The surface this nanobody covers is a mostly helical patch of a Pseudomonas peptidase, or possibly of one domain of it. Two helical stretches and the loop between them present leucines, isoleucines and a tyrosine, with charged and polar side chains around them. Every structure and outcome here comes from computation, and none has been measured.

Target: MRRIQPNQELSRKLEIIGSKLELAANDALGQAKEYQGAELIEVLKLITKLYEDVARLKVISEELKQRDCED

Starting nanobody: QVQLVESGGGLVQAGGSLRLSCAASGSISGFFTIGWYRQAPGKQRELVAVIINGEKLAYADSVEGRSTISSDNAKNTVYLQLSSLKPEDTAVYYCNAQRLRSAGSGEPYMYWGQGTQVTVSS

Backbone model:
Amino acid sequence: MRRIQPNQELSRKLEIIGSKLELAANDALGQAKEYQGAELIEVLKLITKLYEDVARLKVISEELKQRDCED
Amino acid sequence: QVQLVESGGGLVQAGGSLRLSCAASGSISGFFTIGWYRQAPGKQRELVAVIINGEKLAYADSVEGRSTISSDNAKNTVYLQLSSLKPEDTAVYYCNAQRLRSAGSGEPYMYWGQGTQVTVSS
């Protein structure tokens, strides 16, 4: 039975979450043209925040992988 | 990797005008959205103006009627013209661009510039 390192397992989970969040943000962005006025502005602001979170998750996931490389 | 570089900021009197430029190091036609945010000291960042799918323009209420966003695809540059400037327009203005293409390539879906300061004195 192969043991999974704690940081490697968390990194994988964050990659999965990041990918799902990225797809959701992309779907919302593609549909943004259906909104008008203040609603359009708010939707675009939300999408921007989601993409920022995706970027943060990628950074954290990569840092966790590097920590598991000490053996 | 695309870089976005803003310019055209500065100090201006209330009632004046400025044109901000965002120069991209690559083609802007591949972005689904490209536009401008701003952040005043102590405030949250707000969307100012955006071009969607190269066609649709959207403006925040705070600048509607006083701003025009446009692009020059041959120069890979997006412009924000601000007029009738008020002290509350004082902020760092950031260029932002977003893609719709697949995320599987490792390429970012969103890009920020470093910002250009606009200061409006009364």
């Amino acid at each position: 039975m192969r043991r999974i390192q704690p940081n490697q397992e968390l990194s994988r989970k964050l990659e999965i979450i990041g990918s799902k969040l990225e797809l959701a943000a992309n779907d919302a962005l593609g549909q943004a043209k259906e909104y008008q006025g203040a609603e359009l502005i708010e939707v675009l602001k939300l999408i921007t925040k989601l993409y920022e979170d995706v970027a943060r998750l990628k950074v954290i996931s990569e840092e966790l992988k590097q920590r598991d490389c000490e053996d | 990797q695309v870089q976005l570089v803003e310019s055209g900021g500065g100090l201006v009197q209330a009632g004046g005008s400025l044109r901000l430029s965002c120069a991209a190091s690559g083609s802007i036609s591949g972005f689904f959205t490209i536009g401008w945010y701003r952040q005043a000291p102590g405030k949250q960042r707000e969307l100012v103006a955006v071009i969607i799918n190269g066609e649709k323009l959207a403006y925040a209420d705070s600048v509607e009627g006083r701003s025009t966003i446009s692009s020059d695809n041959a120069k890979n540059t997006v412009y924000l013209q601000l007029s009738s400037l008020k002290p509350e327009d004082t902020a760092v203005y950031y260029c932002n661009a977003q893609r719709l293409r697949s995320a599987g390539s490792g390429e970012p879906y969103m890009y920020w510039g470093q910002g250009t300061q606009v200061t409006v004195s009364s």

Numbering runs sequentially along each chain, without any antibody scheme. At the start, the binder's CDR3 lies against target E22, N26 and Y51, CDR1 against L29 and G30, and CDR2 against L40 and the loop. The framework joins in, with Y37 hydrogen bonding to target T48 and R45 forming a salt bridge with target E52. Edits always refer to the binder, and each mutant is compared with the parent sequence, meaning the best design so far.

The first mutant is R99→F, in CDR3, where the arginine only grazes target N26, L29 and Y51. It is expected to make no real difference, so the parent sequence stays. The phenylalanine grazes the same residues, and although binder F32 gains contact with target K33, the new ring finds little to bury itself against.

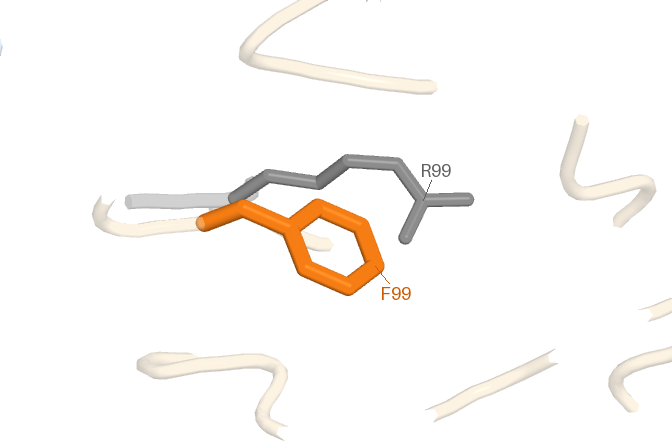
R99→F, with no target residue near enough to draw; close-ups show old side chains in gray, new ones in orange and target residues in blue. Throughout, dashed lines are the polar contacts of just the one model drawn; some don't hold up in repeat predictions, and the text doesn't count them.

Next come F32→I in CDR1 and L100→I in CDR3. Both old residues rest on target L29 and G30, and the leucine also reaches N26. The pair is expected to help, and both edits enter the parent sequence. I32 keeps only L29 and I100 only N26, but binder T33, V50 and I52 gain contact with target L29, L44 and K33 respectively. Binder L47 loses target I41, and Y109 loses N26. The isoleucines may let their neighbours settle closer, though neither can be credited separately.

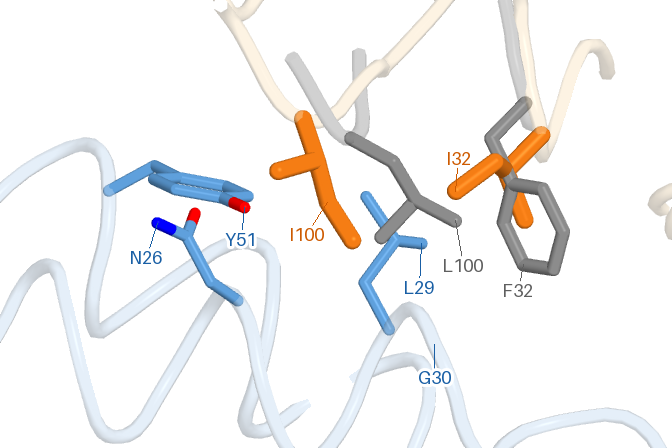
F32→I and L100→I with target N26, L29, G30 and Y51.

K56→Q changes a CDR2 lysine that hydrogen bonds to the backbone of target K33 and Y35, bonds to Q36, and lies against K33 and L40. This is expected to hurt badly. Glutamine retains only the Y35 backbone bond, and binder T33 and I52 also lose contacts. Lysine probably suits the site because its long carbon chain can cover L40 while its charged tip reaches the loop's oxygens.

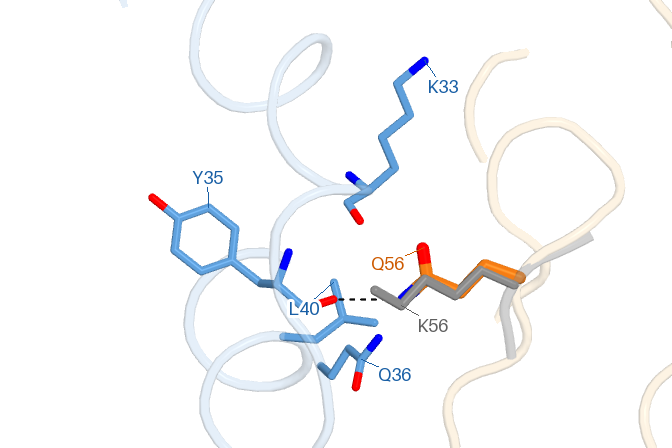
K56→Q with target K33, Y35, Q36 and L40.

R101→P and Y109→E arrive together in CDR3. The arginine forms a salt bridge with target E22, while the tyrosine touches E22, Y51 and V54 and hydrogen bonds to the backbone of Y51 and A55. Together they are expected to hurt a great deal. The binder can no longer be placed reliably. Removing a positive charge and adding a negative one near E22 could be responsible, as could proline's constraint on the loop.

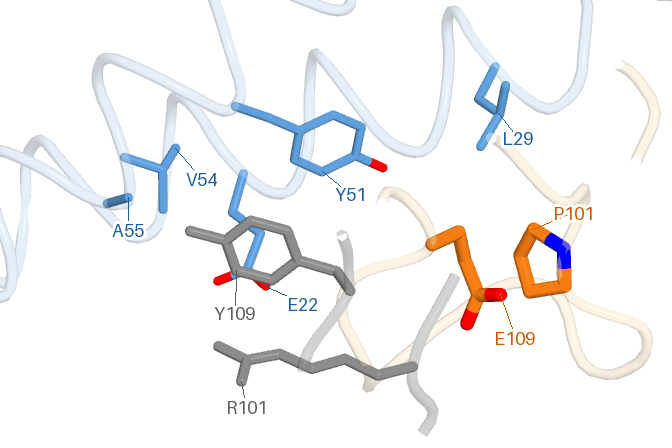
R101→P and Y109→E with target E22, L29, Y51, V54 and A55.

Another CDR3 mutant combines Q98→L with M110→Q. Q98 hydrogen bonds to target T48 and touches L29 and Y51, and M110 lies across T48, Y51 and E52. Expect this combination to hurt severely. No dependable binding arrangement emerges. Leucine cannot make the bond to T48, and glutamine offers a more polar surface than methionine, so either edit could be at fault.

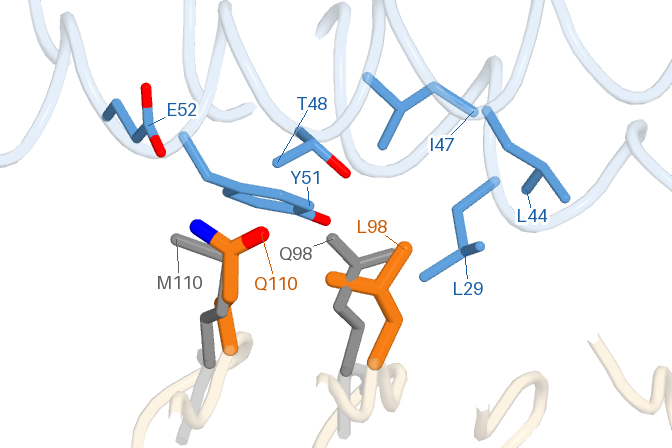
Q98→L and M110→Q with target L29, L44, I47, T48, Y51 and E52.

I52→S and Q98→Y alter the CDR2 isoleucine that contacts target K33, L40 and L44, along with that same glutamine at T48. These too are expected to hurt heavily, and the binder's position is again uncertain. Serine presumably leaves the target's leucines uncovered, while tyrosine may be too bulky for the glutamine's space. Their effects cannot be separated.

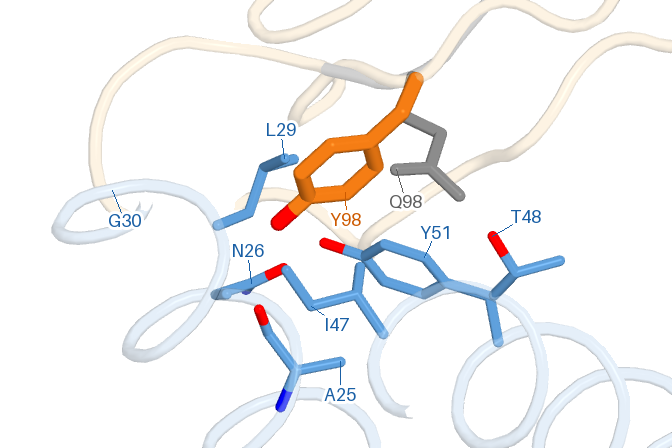
Q98→Y laid onto the earlier design's pose, with target A25, N26, L29, G30, I47, T48 and Y51.

I100→V removes a single carbon from the side chain resting on target N26. Even so, it is expected to hurt badly. Valine touches both N26 and L29, but binder K56 loses its bond to target Q36, and Y109 loses its bond to the A55 backbone. The local contacts don't explain the penalty, though losses at opposite ends of the interface suggest a small shift of the whole binder.

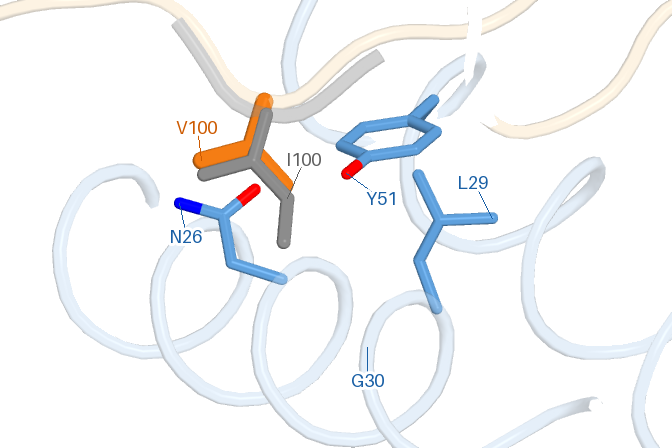
I100→V with target N26, L29, G30 and Y51.

R99→L replaces the arginine that now just brushes target L29 and Y51. The edit is expected to hurt. Leucine brushes the same residues, and some contacts are gained elsewhere, but binder R101 loses its salt bridge to target E22, T33 loses L29 and Y109 loses V54. Position 99 may therefore act indirectly, through the shape of CDR3.

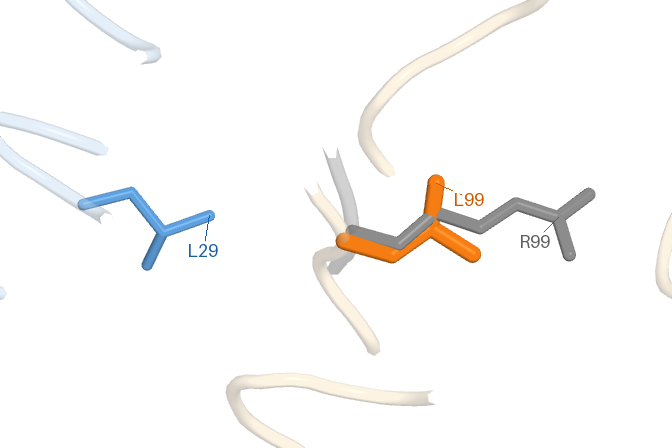
R99→L with target L29.

T33→S and I100→D change a CDR1 threonine touching target L29 and the isoleucine touching N26. The mutant is expected to hurt substantially. Its placement on the target is unresolved. Aspartate would be costly to bury in a space that held a hydrophobic side chain, but the loss of threonine's methyl group could contribute as well.

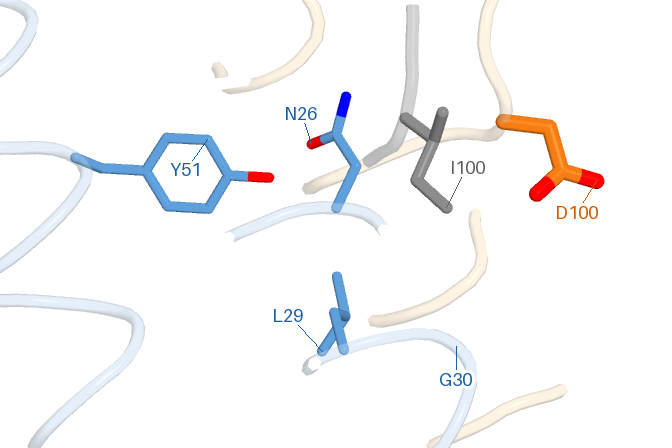
I100→D with target N26, L29, G30 and Y51.

With I32→R and R99→V, the residues replaced are the isoleucine against target L29 and the arginine skimming L29 and Y51. Here the edits are expected to hurt considerably. R32 still touches L29 and V99 remains peripheral, but binder T33, V50 and I52 lose the contacts that appeared with the two isoleucines. A charge beside L29 or a reshaped CDR3 might disturb that fit.

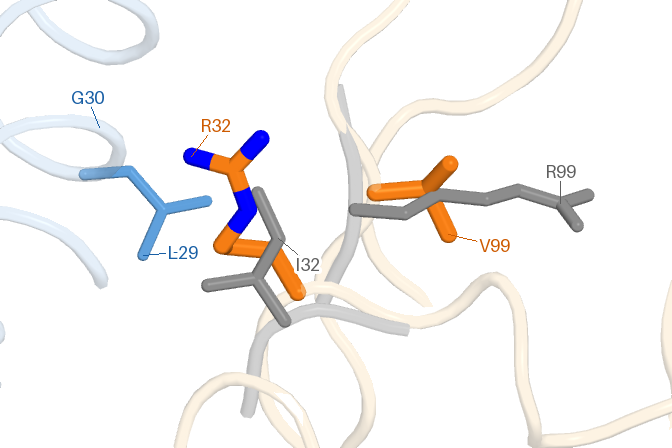
I32→R and R99→V with target L29 and G30.

R101→E reverses the charge of the residue that forms the salt bridge with target E22. On its own, this is expected to hurt greatly. The glutamate makes no lasting target contact, and binder Y109 loses V54 and its bond to the A55 backbone. The likely cause is that attraction to E22 has become repulsion.

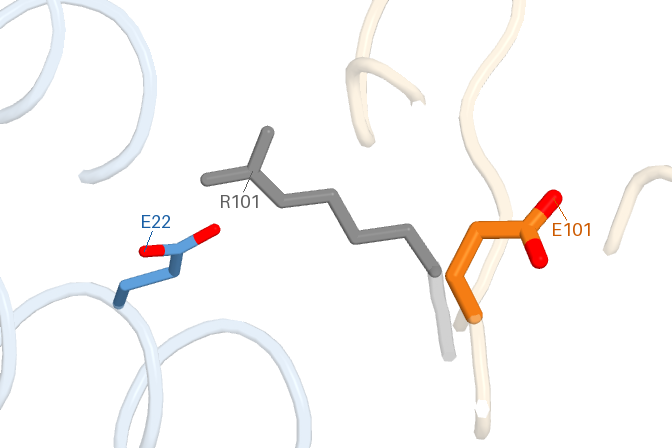
R101→E with target E22.

A58→Y enlarges a CDR2 alanine that touches target L40, and Y109→V shrinks the tyrosine spanning target E22, Y51, V54 and A55. The combination is expected to hurt. The binder adopts a different pose, in which Y58 lies against target L29 and G30 and bonds to the G30 backbone, while V109 has no stable partner. Perhaps the ring cannot fit beside L40, although either edit could drive the move.

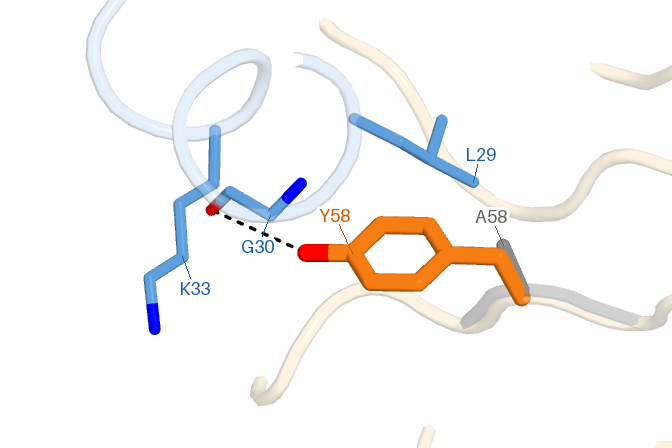
A58→Y with target L29, G30 and K33, the old binder laid onto the new pose.

R99→T puts a small polar residue in place of the arginine at the fringe of target L29 and Y51. It is expected to hurt. Threonine makes the same marginal contacts, so the interface offers no explanation. Since phenylalanine was tolerated in the earlier parent sequence, a large side chain may matter more here than a positive charge.

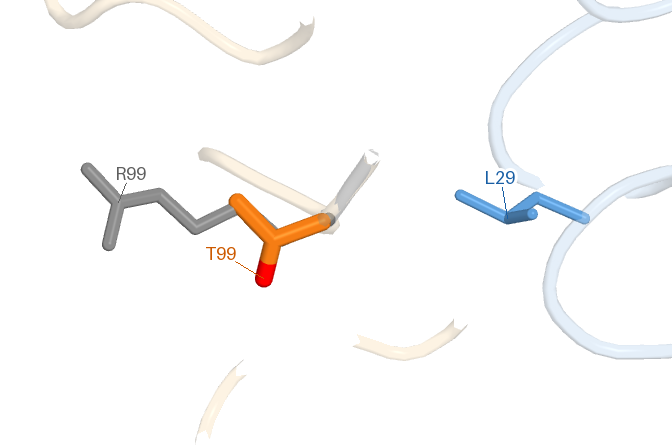
R99→T with target L29.

Y59→Q and Y109→W replace a CDR2 tyrosine that scarcely reaches target I41 and the CDR3 tyrosine bonded to the Y51 and A55 backbone. This pairing is expected to hurt. Q59 stays marginal, and W109 covers E22, Y51, V54 and A55 without those hydrogen bonds. Binder V50 also loses target L44, and K56 its bond to Q36. The larger ring may nudge the binder aside, but an effect from position 59 cannot be excluded.

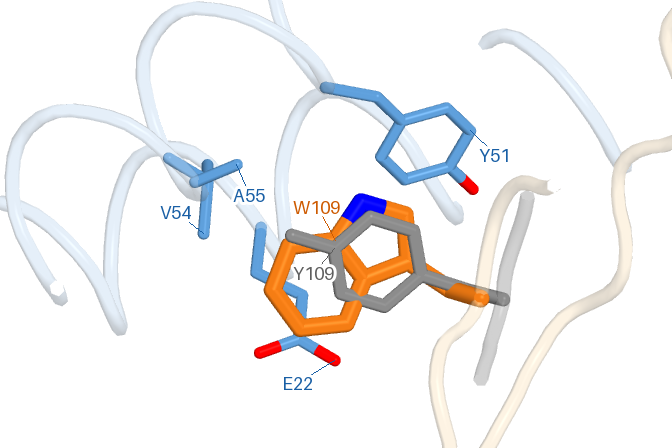
Y109→W with target E22, Y51, V54 and A55.

Y109→S removes the ring that lies against target E22, Y51 and V54, with its backbone bonds to Y51 and A55. The change is expected to help, and it joins the parent sequence. Serine hydrogen bonds to E22 and still touches Y51. A compact donor beside the glutamate appears to be worth more than broad aromatic coverage. Glutamate, valine and tryptophan lack that hydroxyl, though each was tried only alongside another edit.

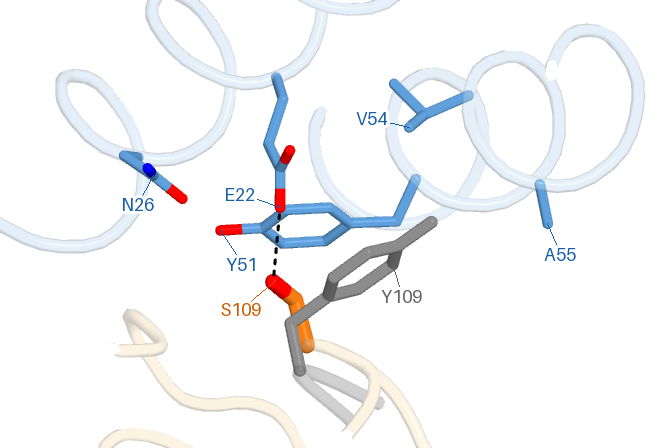
Y109→S with target E22, N26, Y51, V54 and A55.

A58→V adds modest bulk to the alanine against target L40. It is expected neither to help nor to hurt, and the alanine stays. Valine reaches I41 and L44 as well as L40. There seems to be room for a small hydrophobic residue, but the extra contact brings no predicted gain.

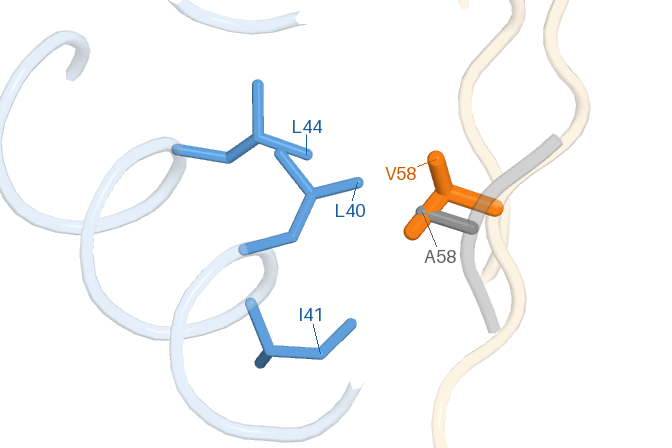
A58→V with target L40, I41 and L44.

K56→F places an aromatic ring where lysine covers target K33 and L40 and hydrogen bonds to the loop. This is expected to hurt. Phenylalanine keeps only the contact with K33, and binder I52 loses its own contact with that residue. As with glutamine, the replacement apparently cannot combine lysine's reach and hydrogen bonding.

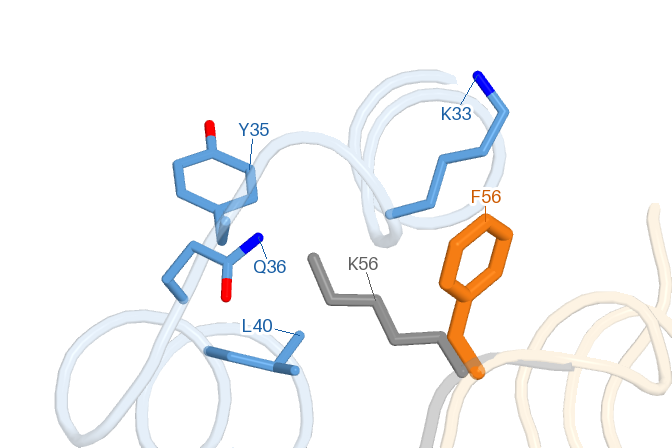
K56→F with target K33, Y35, Q36 and L40.

The best design overall carries F32→I, L100→I and Y109→S. It is predicted to be far better than the starting nanobody, and its interface is modelled with confidence.

Final nanobody: QVQLVESGGGLVQAGGSLRLSCAASGSISGFITIGWYRQAPGKQRELVAVIINGEKLAYADSVEGRSTISSDNAKNTVYLQLSSLKPEDTAVYYCNAQRIRSAGSGEPSMYWGQGTQVTVSS

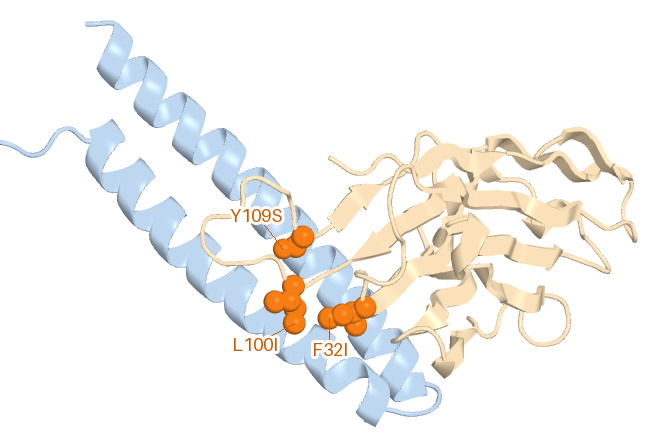
The final complex, with the target in pale blue, the binder in pale orange and side chains that differ from the start as orange spheres.

For this target, the predictions favor a close hydrophobic fit with polar anchors at either end. At target E22, they favor a positive side chain at binder 101 and a small hydrogen bond donor at 109. At the target's loop, they favor lysine at 56. In between, isoleucine suits position 100 against target N26, and alanine or valine suits 58 against L40. Binder I32 and T33 cover target L29, V50 and I52 meet L44, and Q98 and M110 meet T48 and Y51. Of these, V50 was never edited and the rest changed only in pairs, so their individual importance is less certain. The framework contacts with target T48 and E52 persist but are untested.

The predictions argue against a negative charge facing target E22, shortening binder I100, replacing K56, or putting leucine or threonine at 99. With less certainty, they also disfavor charges at 32 and 100 and bulky rings at 58 and 98. Extra contact alone is a poor guide on this surface, where the favored edits give up some contacts of their own.